# Substitutions in a nanobody against an Oceanispirochaeta cytoplasmic protein

The target is a cytoplasmic protein from Oceanispirochaeta, possibly a single domain of it.

Target sequence: MKKVIIFAFQGEPVCFAHAMLNVLNMDEKGYETGLIIEGSACSLIGALNEPSHPQHKLYSKIISKGLLAGVCRACCHQMGTLEEAEAQGLPLLSDMAGHPPMEPWISKGYEVITL

Starting nanobody (VHH, 119 residues): QVQLVESGGGLVQAGGSLRLSCGASGTISIFNTLGWYRQASGKQRELVASIYRDGKTDYADSVKGRFTISRDNAKNTVYLQMNSLKPEDTAVYYCKARLKADGDLLFYWGQGTQVTVSS

Modelled complex:
């Protein structure tokens, strides 16, 4: 069984859309897969939650399918989106000095891809 | 630890019907997504149908209008009703459950059940 975790670092909306599309595509192919929102991508979570946002449907699908593995707490604080992440009930991760570590995924046999 | 056990597979003629069942050892209401995948010999595994916690469903284009996914939380069971079966539907069918990912991804797979559709 193929295992892939995608860490999305880029706050550029087109880059982030590709991270979401790849996670959905891998899930459809039976991969054990998920998305971690990191870096400047943490700035997007408020806008993505608005129903009028062009990528809202993709974002909502990631969440409803349980494919969002985590969001970086420290980066949300830095981007000013921490309260929005809490209001959405997103899984805020902080185990590595306030950030989600990659190592646990590697030790579980996941391929880690950064976008 | 949750266990998923599929049943209801078998040999059926084209145009026939089968109903697959996936029994869970734990409460299925806690899962974000329950679904059926299939893998034909020599092919990649593919999603067939999903049912979410809120009751919404998704289907692969190849099965829309012929297959129906449903869940019975009281019986801890997920079903796949397969109608108008075609030889192309021949595959091993797997039940999958996904628990909320909270710093981890928790996936549970059944062992699979063979469905064979003869012409």
């Amino acid at each position: 069984m193929k295992k892939v975790i995608i860490f999305a670092f880029q706050g550029e909306p087109v880059c982030f859309a590709h991270a979401m599309l790849n996670v959905l595509n891998m899930d459809e192919k039976g991969y054990e897969t998920g998305l971690i929102i990191e870096g400047s991508a943490c700035s997007l979570i408020g806008a993505l939650n608005e129903p009028s946002h062009p990528q809202h449907k993709l974002y909502s699908k990631i969440i409803s399918k349980g494919l969002l593995a985590g969001v970086c707490r420290a980066c949300c604080h830095q981007m000013g989106t921490l309260e929005e992440a809490e209001a959405q009930g997103l899984p805020l991760l902080s185990d590595m000095a306030g950030h989600p570590p990659m190592e646990p995924w590697i030790s579980k046999g996941y391929e880690v891809i950064t976008l | 630890q949750v266990q998923l056990v599929e049943s209801g597979g078998g040999l059926v003629q084209a145009g026939g019907s089968l109903r697959l069942s996936c029994g869970a050892s734990g409460t299925i209401s806690i899962f974000n997504t329950l679904g059926w995948y299939r893998q034909a010999s020599g092919k990649q595994r593919e999603l067939v149908a999903s049912i979410y916690r809120d009751g919404k469903t998704d289907y692969a284009d190849s099965v829309k209008g012929r297959f129906t996914i449903s869940r019975d939380n009281a019986k801890n069971t997920v079903y796949l009703q397969m109608n108008s079966l075609k030889p192309e539907d021949t595959a091993v069918y797997y039940c999958k459950a996904r628990l909320k990912a909270d710093g981890d991804l928790l996936f549970y797979w059944g062992q699979g059940t063979q469905v064979t559709v003869s012409s």

The target's site spans a helix and strand from Asp27 to Gly34, a helix and loop from Lys61 to Ala69, and a patch around Trp105, Lys108 and Tyr110. Numbering is sequential along each chain and follows no antibody scheme.

All structures and binding effects here were computed, not measured. Each mutant was made from, and compared with, the best design so far, called the incumbent. Substitutions always refer to the nanobody.

## Tyr52Thr and Gly103Gln

Tyr52Thr with Gly103Gln was predicted to impair binding severely. In CDR2, Tyr52 had rested against the target's Lys65, while Gly103 in CDR3 had made a backbone hydrogen bond with the target's Ala69. The mutant could not be placed reliably, leaving its contacts unknown, and the starting design remained the incumbent.

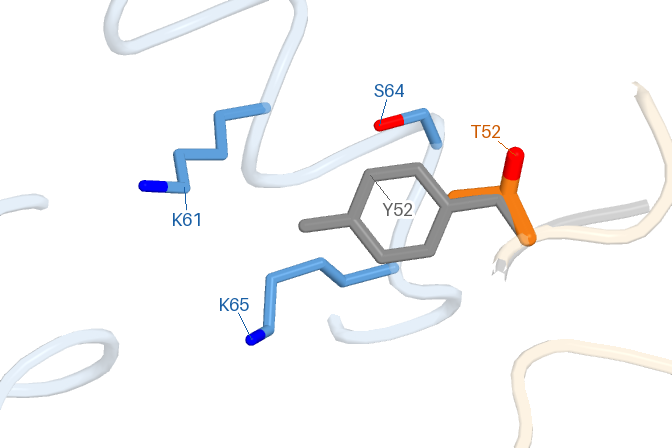
Tyr52Thr is overlaid on the incumbent's pose near target Lys61, Ser64 and Lys65, with the old side chain gray, the new one orange and target residues blue. Each close-up shows one of several predicted models, with close polar atoms joined by dashes; the description keeps to bonds found in a majority of the models.

## Tyr52Arg and Phe107Ile

Pairing Tyr52Arg with Phe107Ile also greatly impaired predicted binding, and the pose was uncertain. Arginine may have been repelled by the target's Lys65. Isoleucine, meanwhile, removed the CDR3 ring that had lain against the target's Glu32. Neither substitution was kept.

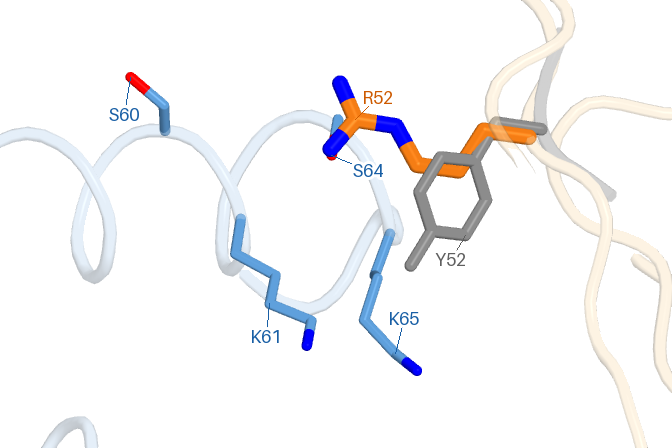
Tyr52Arg is overlaid on the incumbent's pose beside target Lys61, Ser64 and Lys65.

## Asn32Ser and Gly103Leu

Asn32Ser and Gly103Leu were predicted to impair binding sharply and were discarded. In CDR1, Ser32 only grazed the target's Ser64, whereas asparagine had sat against Gly66. Leu103 reached the target's Leu93 but gave up the backbone bond to Ala69.

The nanobody's Phe107 gained contact with target Leu67, but its Arg98 lost a hydrogen bond to the Lys65 backbone and its Leu105 left Tyr110. The new hydrophobic contacts apparently could not offset these losses.

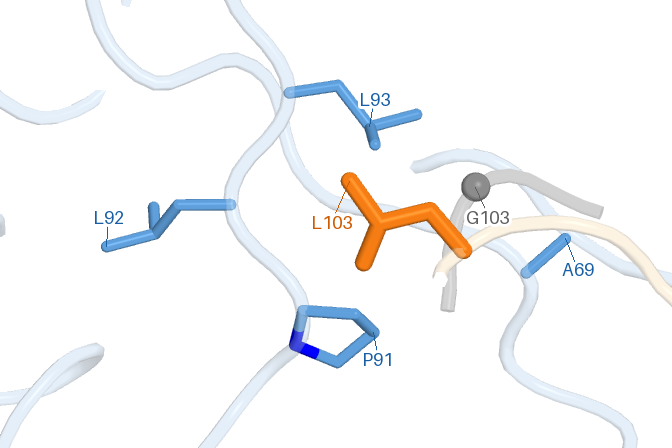
Gly103Leu is shown with target Ala69, Pro91 and Leu93.

## Asp104Asn and Leu105Asn

With Asp104Asn and Leu105Asn, predicted binding was heavily impaired, and no dependable pose emerged. In CDR3, Asp104 had formed a salt bridge with the target's Lys108, and Leu105 had nestled among its Thr33, Gly34, Ala69, Trp105 and Tyr110. Neutralizing the acid or putting an amide in that largely nonpolar pocket could each have been costly. Both were dropped.

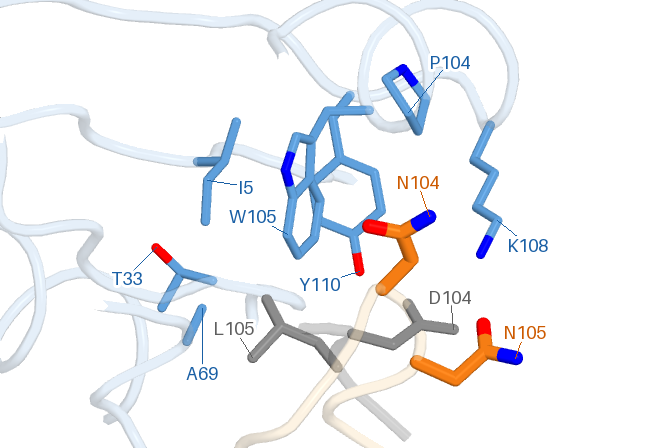
Leu105Asn and Asp104Asn are shown with target Ala69, Trp105, Lys108 and Tyr110.

## Tyr52Val and Leu105Ile

Tyr52Val plus Leu105Ile was predicted to impair binding greatly and was rejected, its placement unresolved. Isoleucine is as hydrophobic as leucine but branches nearer the backbone, so it may have fitted poorly beside the target's Trp105. Valine also offered less surface than tyrosine to the target's Lys65.

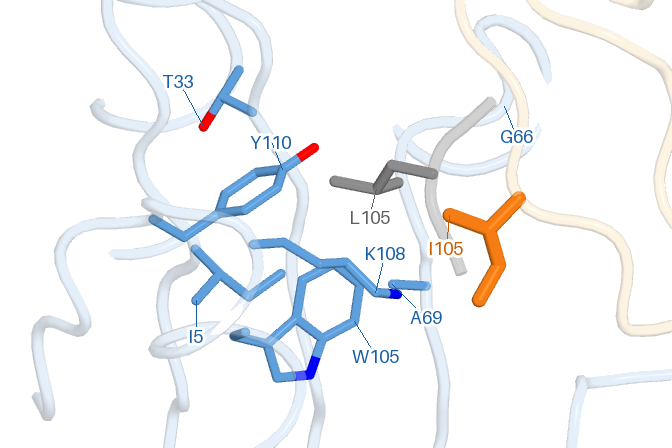
Leu105Ile is overlaid on the incumbent's pose among target Thr33, Ala69, Trp105 and Tyr110.

## Ala101Asp, Asp104Ser and Phe107Trp

Combining Ala101Asp, Asp104Ser and Phe107Trp in CDR3 strongly impaired predicted binding, and the incumbent stayed. The mutant put a charge where alanine had touched the target's Ala69, removed the partner of its Lys108 and enlarged the ring beside its Glu32. Without a trustworthy pose, the cause remained open.

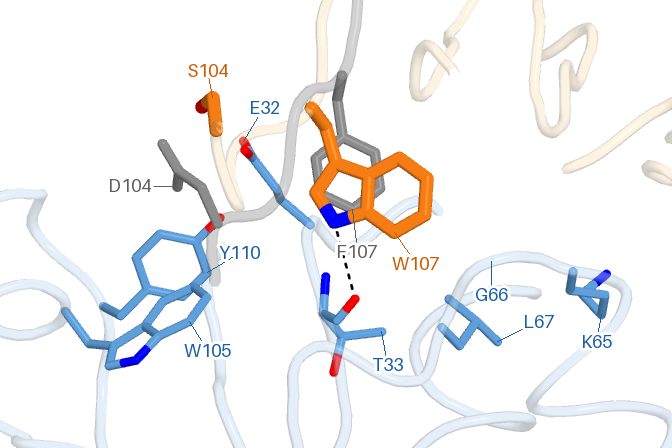
Phe107Trp and Asp104Ser are shown with target Glu32, Thr33, Leu67 and Trp105.

## Tyr52Trp and Leu105Val

Tyr52Trp with Leu105Val was predicted to impair binding substantially and was set aside. Valine may have been too short for the target pocket that leucine had filled, or tryptophan awkward beside the target's Lys65. The pose was too doubtful to decide.

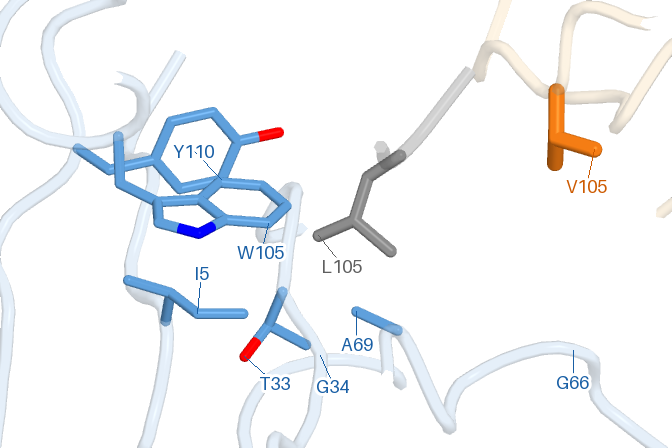
Leu105Val is overlaid on the incumbent's pose among target Gly34, Ala69, Trp105 and Tyr110.

## Asp102Tyr and Leu105Gln

For Asp102Tyr and Leu105Gln, the prediction was again badly impaired binding, with no reliable placement. Asp102 in CDR3 had only brushed the target's Ala69 and Pro91. Exchanging the well-enclosed leucine for polar glutamine therefore seemed the likelier cause, though it was not tested alone. Neither was retained.

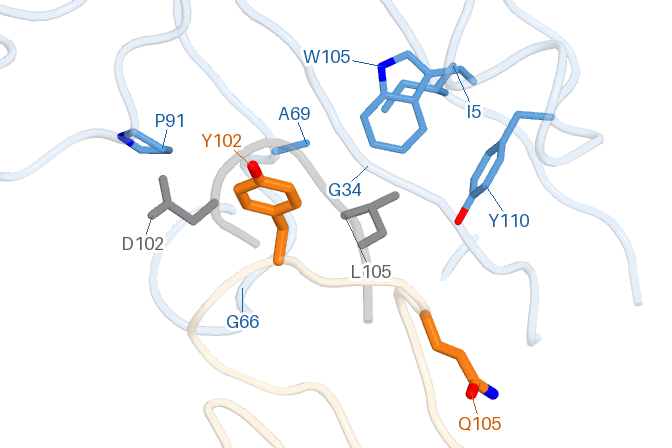
Leu105Gln and Asp102Tyr are overlaid on the incumbent's pose near target Ala69, Pro91 and Trp105.

## Tyr52Phe, Asp58Glu and Leu105Trp

Together, Tyr52Phe, Asp58Glu and Leu105Trp were predicted to impair binding markedly and were not adopted. In CDR2, Phe52 kept the contact with the target's Lys65, and Glu58 extended aspartate's salt bridging from target Lys61 to Lys65 as well.

The new tryptophan still touched the target's Ala69 and Trp105, but traded Thr33, Gly34 and Tyr110 for Gly66, Leu67 and Leu68. The nanobody's Gly103 also lost its backbone bond to Ala69, suggesting that the bulky ring had displaced CDR3.

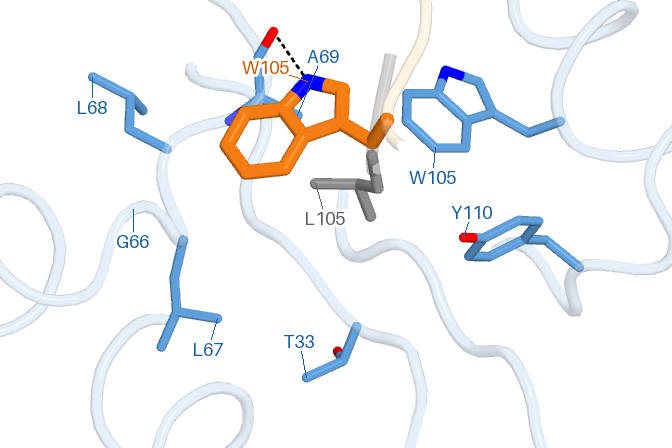
Leu105Trp is shown against target Gly66 through Ala69 and Trp105.

## Arg98Asn, Ala101Leu and Leu105Tyr

Arg98Asn, Ala101Leu and Leu105Tyr brought a large predicted impairment of binding and were discarded, with the pose undetermined. Arg98 in CDR3 had formed a salt bridge with the target's Asp27, hydrogen bonded to the Thr33 and Lys65 backbones, and leaned on Gly66 and Leu67. Short, neutral asparagine was unlikely to replace that network, and the other substitutions added bulk near the target's Ala69.

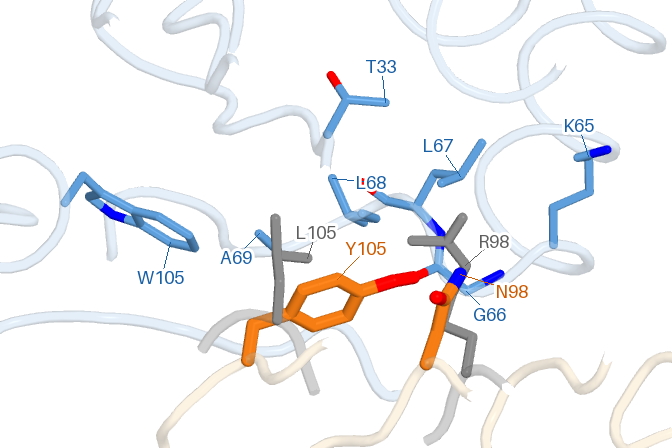
Leu105Tyr and Arg98Asn are shown with target Thr33, Lys65, Ala69 and Trp105.

## Tyr52Glu, Lys56Thr and Lys100Ala

Tyr52Glu, Lys56Thr and Lys100Ala were predicted to improve binding, and this mutant became the incumbent. Where tyrosine had simply rested on the target's Lys65, Glu52 formed a salt bridge with it and also touched Ser64. In CDR3, Ala100 settled against the target's Gly66, whereas lysine had only skimmed Gly89. Position 56 in CDR2 made no lasting contact before or after.

The nanobody's Ser50 gained a hydrogen bond to target Lys65. On the other hand, its Asp58 approached the like-charged Glu28, its Arg98 left Gly66, and its Leu105 left Thr33 and Tyr110. A more negative surface facing the target's lysines plausibly helped, but no substitution was isolated.

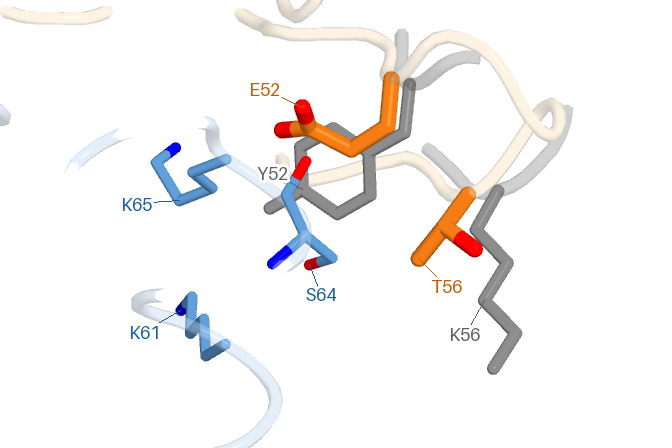
Tyr52Glu and Lys56Thr are shown with target Lys61, Ser64 and Lys65.

## Asn32Thr, Leu34Val and Phe107Lys

Adding Asn32Thr, Leu34Val and Phe107Lys to the new incumbent was predicted to impair binding severely, so none was kept. Asn32 had touched the target's Gly66, while Leu34 in CDR1 had no stable target contact. Lysine might have paired with the target's Glu32, but it removed the ring covering Glu32 and Thr33. The uncertain pose left these effects unresolved.

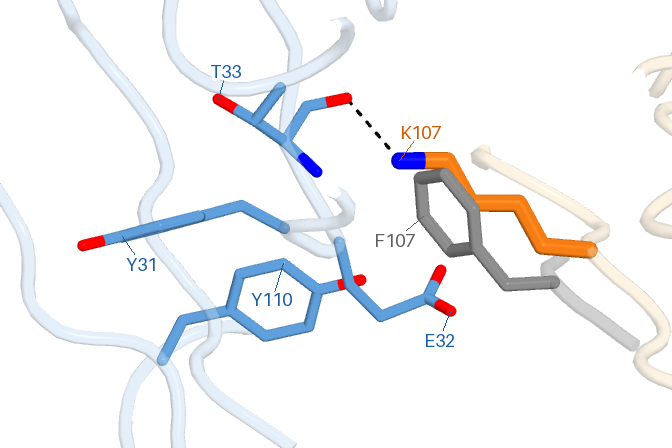
Phe107Lys is shown beside target Tyr31, Glu32, Thr33 and Tyr110.

## Asp58Ser, Gly103Tyr and Asp104Pro

Under Asp58Ser, Gly103Tyr and Asp104Pro, predicted binding was greatly impaired, and the mutant, which could not be positioned with confidence, was dropped. It lacked the acids that had paired with the target's Lys61 and Lys108. Tyrosine followed by proline may also have distorted the CDR3 backbone that bonded to the target's Ala69.

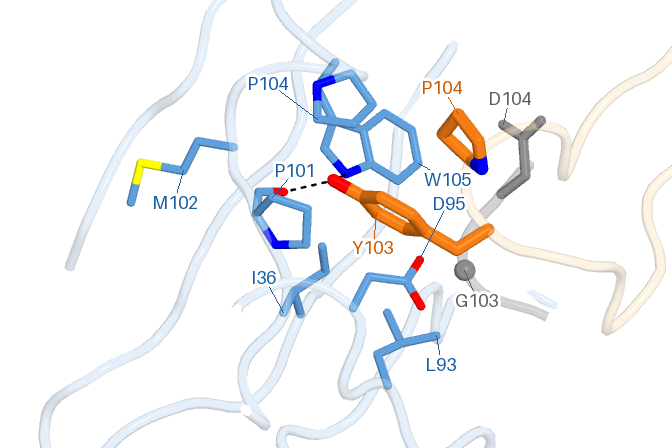
Gly103Tyr and Asp104Pro are shown near target Leu93, Pro104 and Trp105.

## Ser50Leu, Lys96Val and Phe107Asp

Ser50Leu, Lys96Val and Phe107Asp were predicted to impair binding strongly and were rejected, with no credible pose. Leucine removed the CDR2 hydroxyl that had bonded to the target's Lys65. Valine removed a CDR3 lysine that had bridged to target Asp27 and bonded to the Tyr31 backbone. Aspartate probably faced repulsion from the target's Glu32.

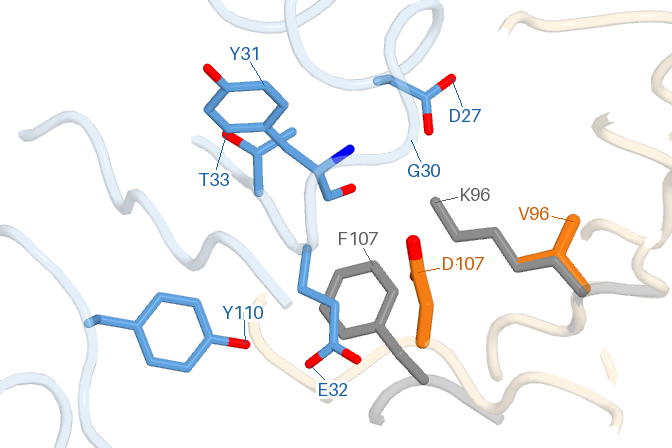
Phe107Asp and Lys96Val are overlaid on the incumbent's pose near target Asp27, Tyr31 and Glu32.

## Ser50Asp, Asp58Glu and Gly103Pro

The combination of Ser50Asp, Asp58Glu and Gly103Pro sharply impaired predicted binding, left the pose in doubt and was not kept. The acids could in principle have suited the target's Lys61 and Lys65. Proline, however, is rigid and lacks a backbone amide hydrogen, so it may have disrupted the pairing with the target's Ala69.

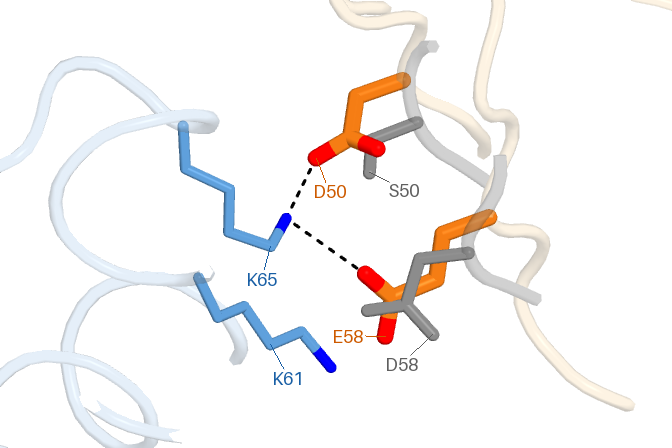
Asp58Glu and Ser50Asp are shown with target Lys61 and Lys65.

## Ser50Asp and Asp54Ala

Ser50Asp with Asp54Ala was predicted to improve binding greatly, and both were carried forward. Asp50 replaced serine's hydrogen bond to the target's Lys65 with a salt bridge, despite lying near the like-charged Asp27. The nanobody's Glu52 gained a hydrogen bond to target Ser64, and its Asp58 no longer crowded Glu28.

Position 54 in CDR2 had no persistent contact either way, so Asp50 was the likelier contributor, although an indirect effect of alanine was possible. This also suggested that the preceding mutant had suffered from Asp58Glu or Gly103Pro.

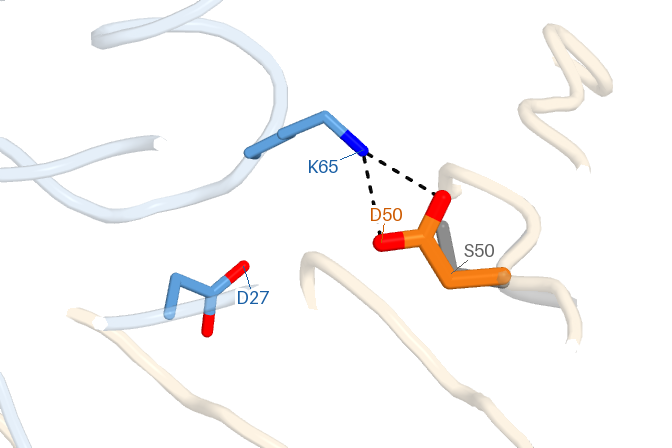
Ser50Asp is shown with target Asp27 and Lys65.

## The resulting design

The best design overall carried Ser50Asp, Tyr52Glu, Asp54Ala, Lys56Thr and Lys100Ala. It was predicted to bind far better than the starting nanobody, with a confidently modelled interface.

Final sequence: QVQLVESGGGLVQAGGSLRLSCGASGTISIFNTLGWYRQASGKQRELVADIERAGTTDYADSVKGRFTISRDNAKNTVYLQMNSLKPEDTAVYYCKARLAADGDLLFYWGQGTQVTVSS

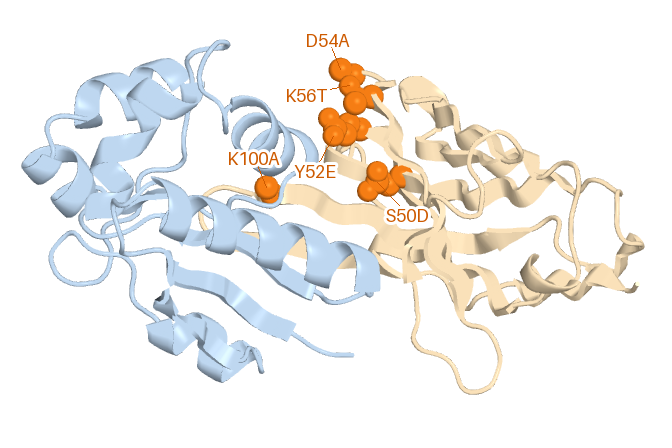
The whole final complex is shown with the target pale blue, the nanobody pale orange and the side chains that differ from the start as orange spheres.

## What this target wants from a binder

The predictions favored acidic CDR2 side chains facing the target's Lys61, Ser64 and Lys65. In the final model, the nanobody's Asp50 paired with Lys65, Asp58 bridged both lysines, and Glu52 hydrogen bonded to Ser64. The target's Asp27 called for the opposite charge, supplied by Lys96 and Arg98, while the nanobody's Asp104 paired with target Lys108.

Elsewhere, the favored nanobody residues were a small alanine at 100 against target Gly66, leucine at 105 against Gly34, Ala69 and Trp105, and phenylalanine at 107 over Glu32 and Thr33. Framework residues Tyr37, Leu47 and Trp109, never varied, engaged the target around Asp27 to Glu32.

The predictions argued against removing the CDR3 charges at 96, 98 and 104, or replacing Gly103, Leu105 or Phe107. Every mutant that did so was predicted to bind far worse. Because substitutions always came in groups and most poses were uncertain, these preferences are inferences rather than established rules for single residues.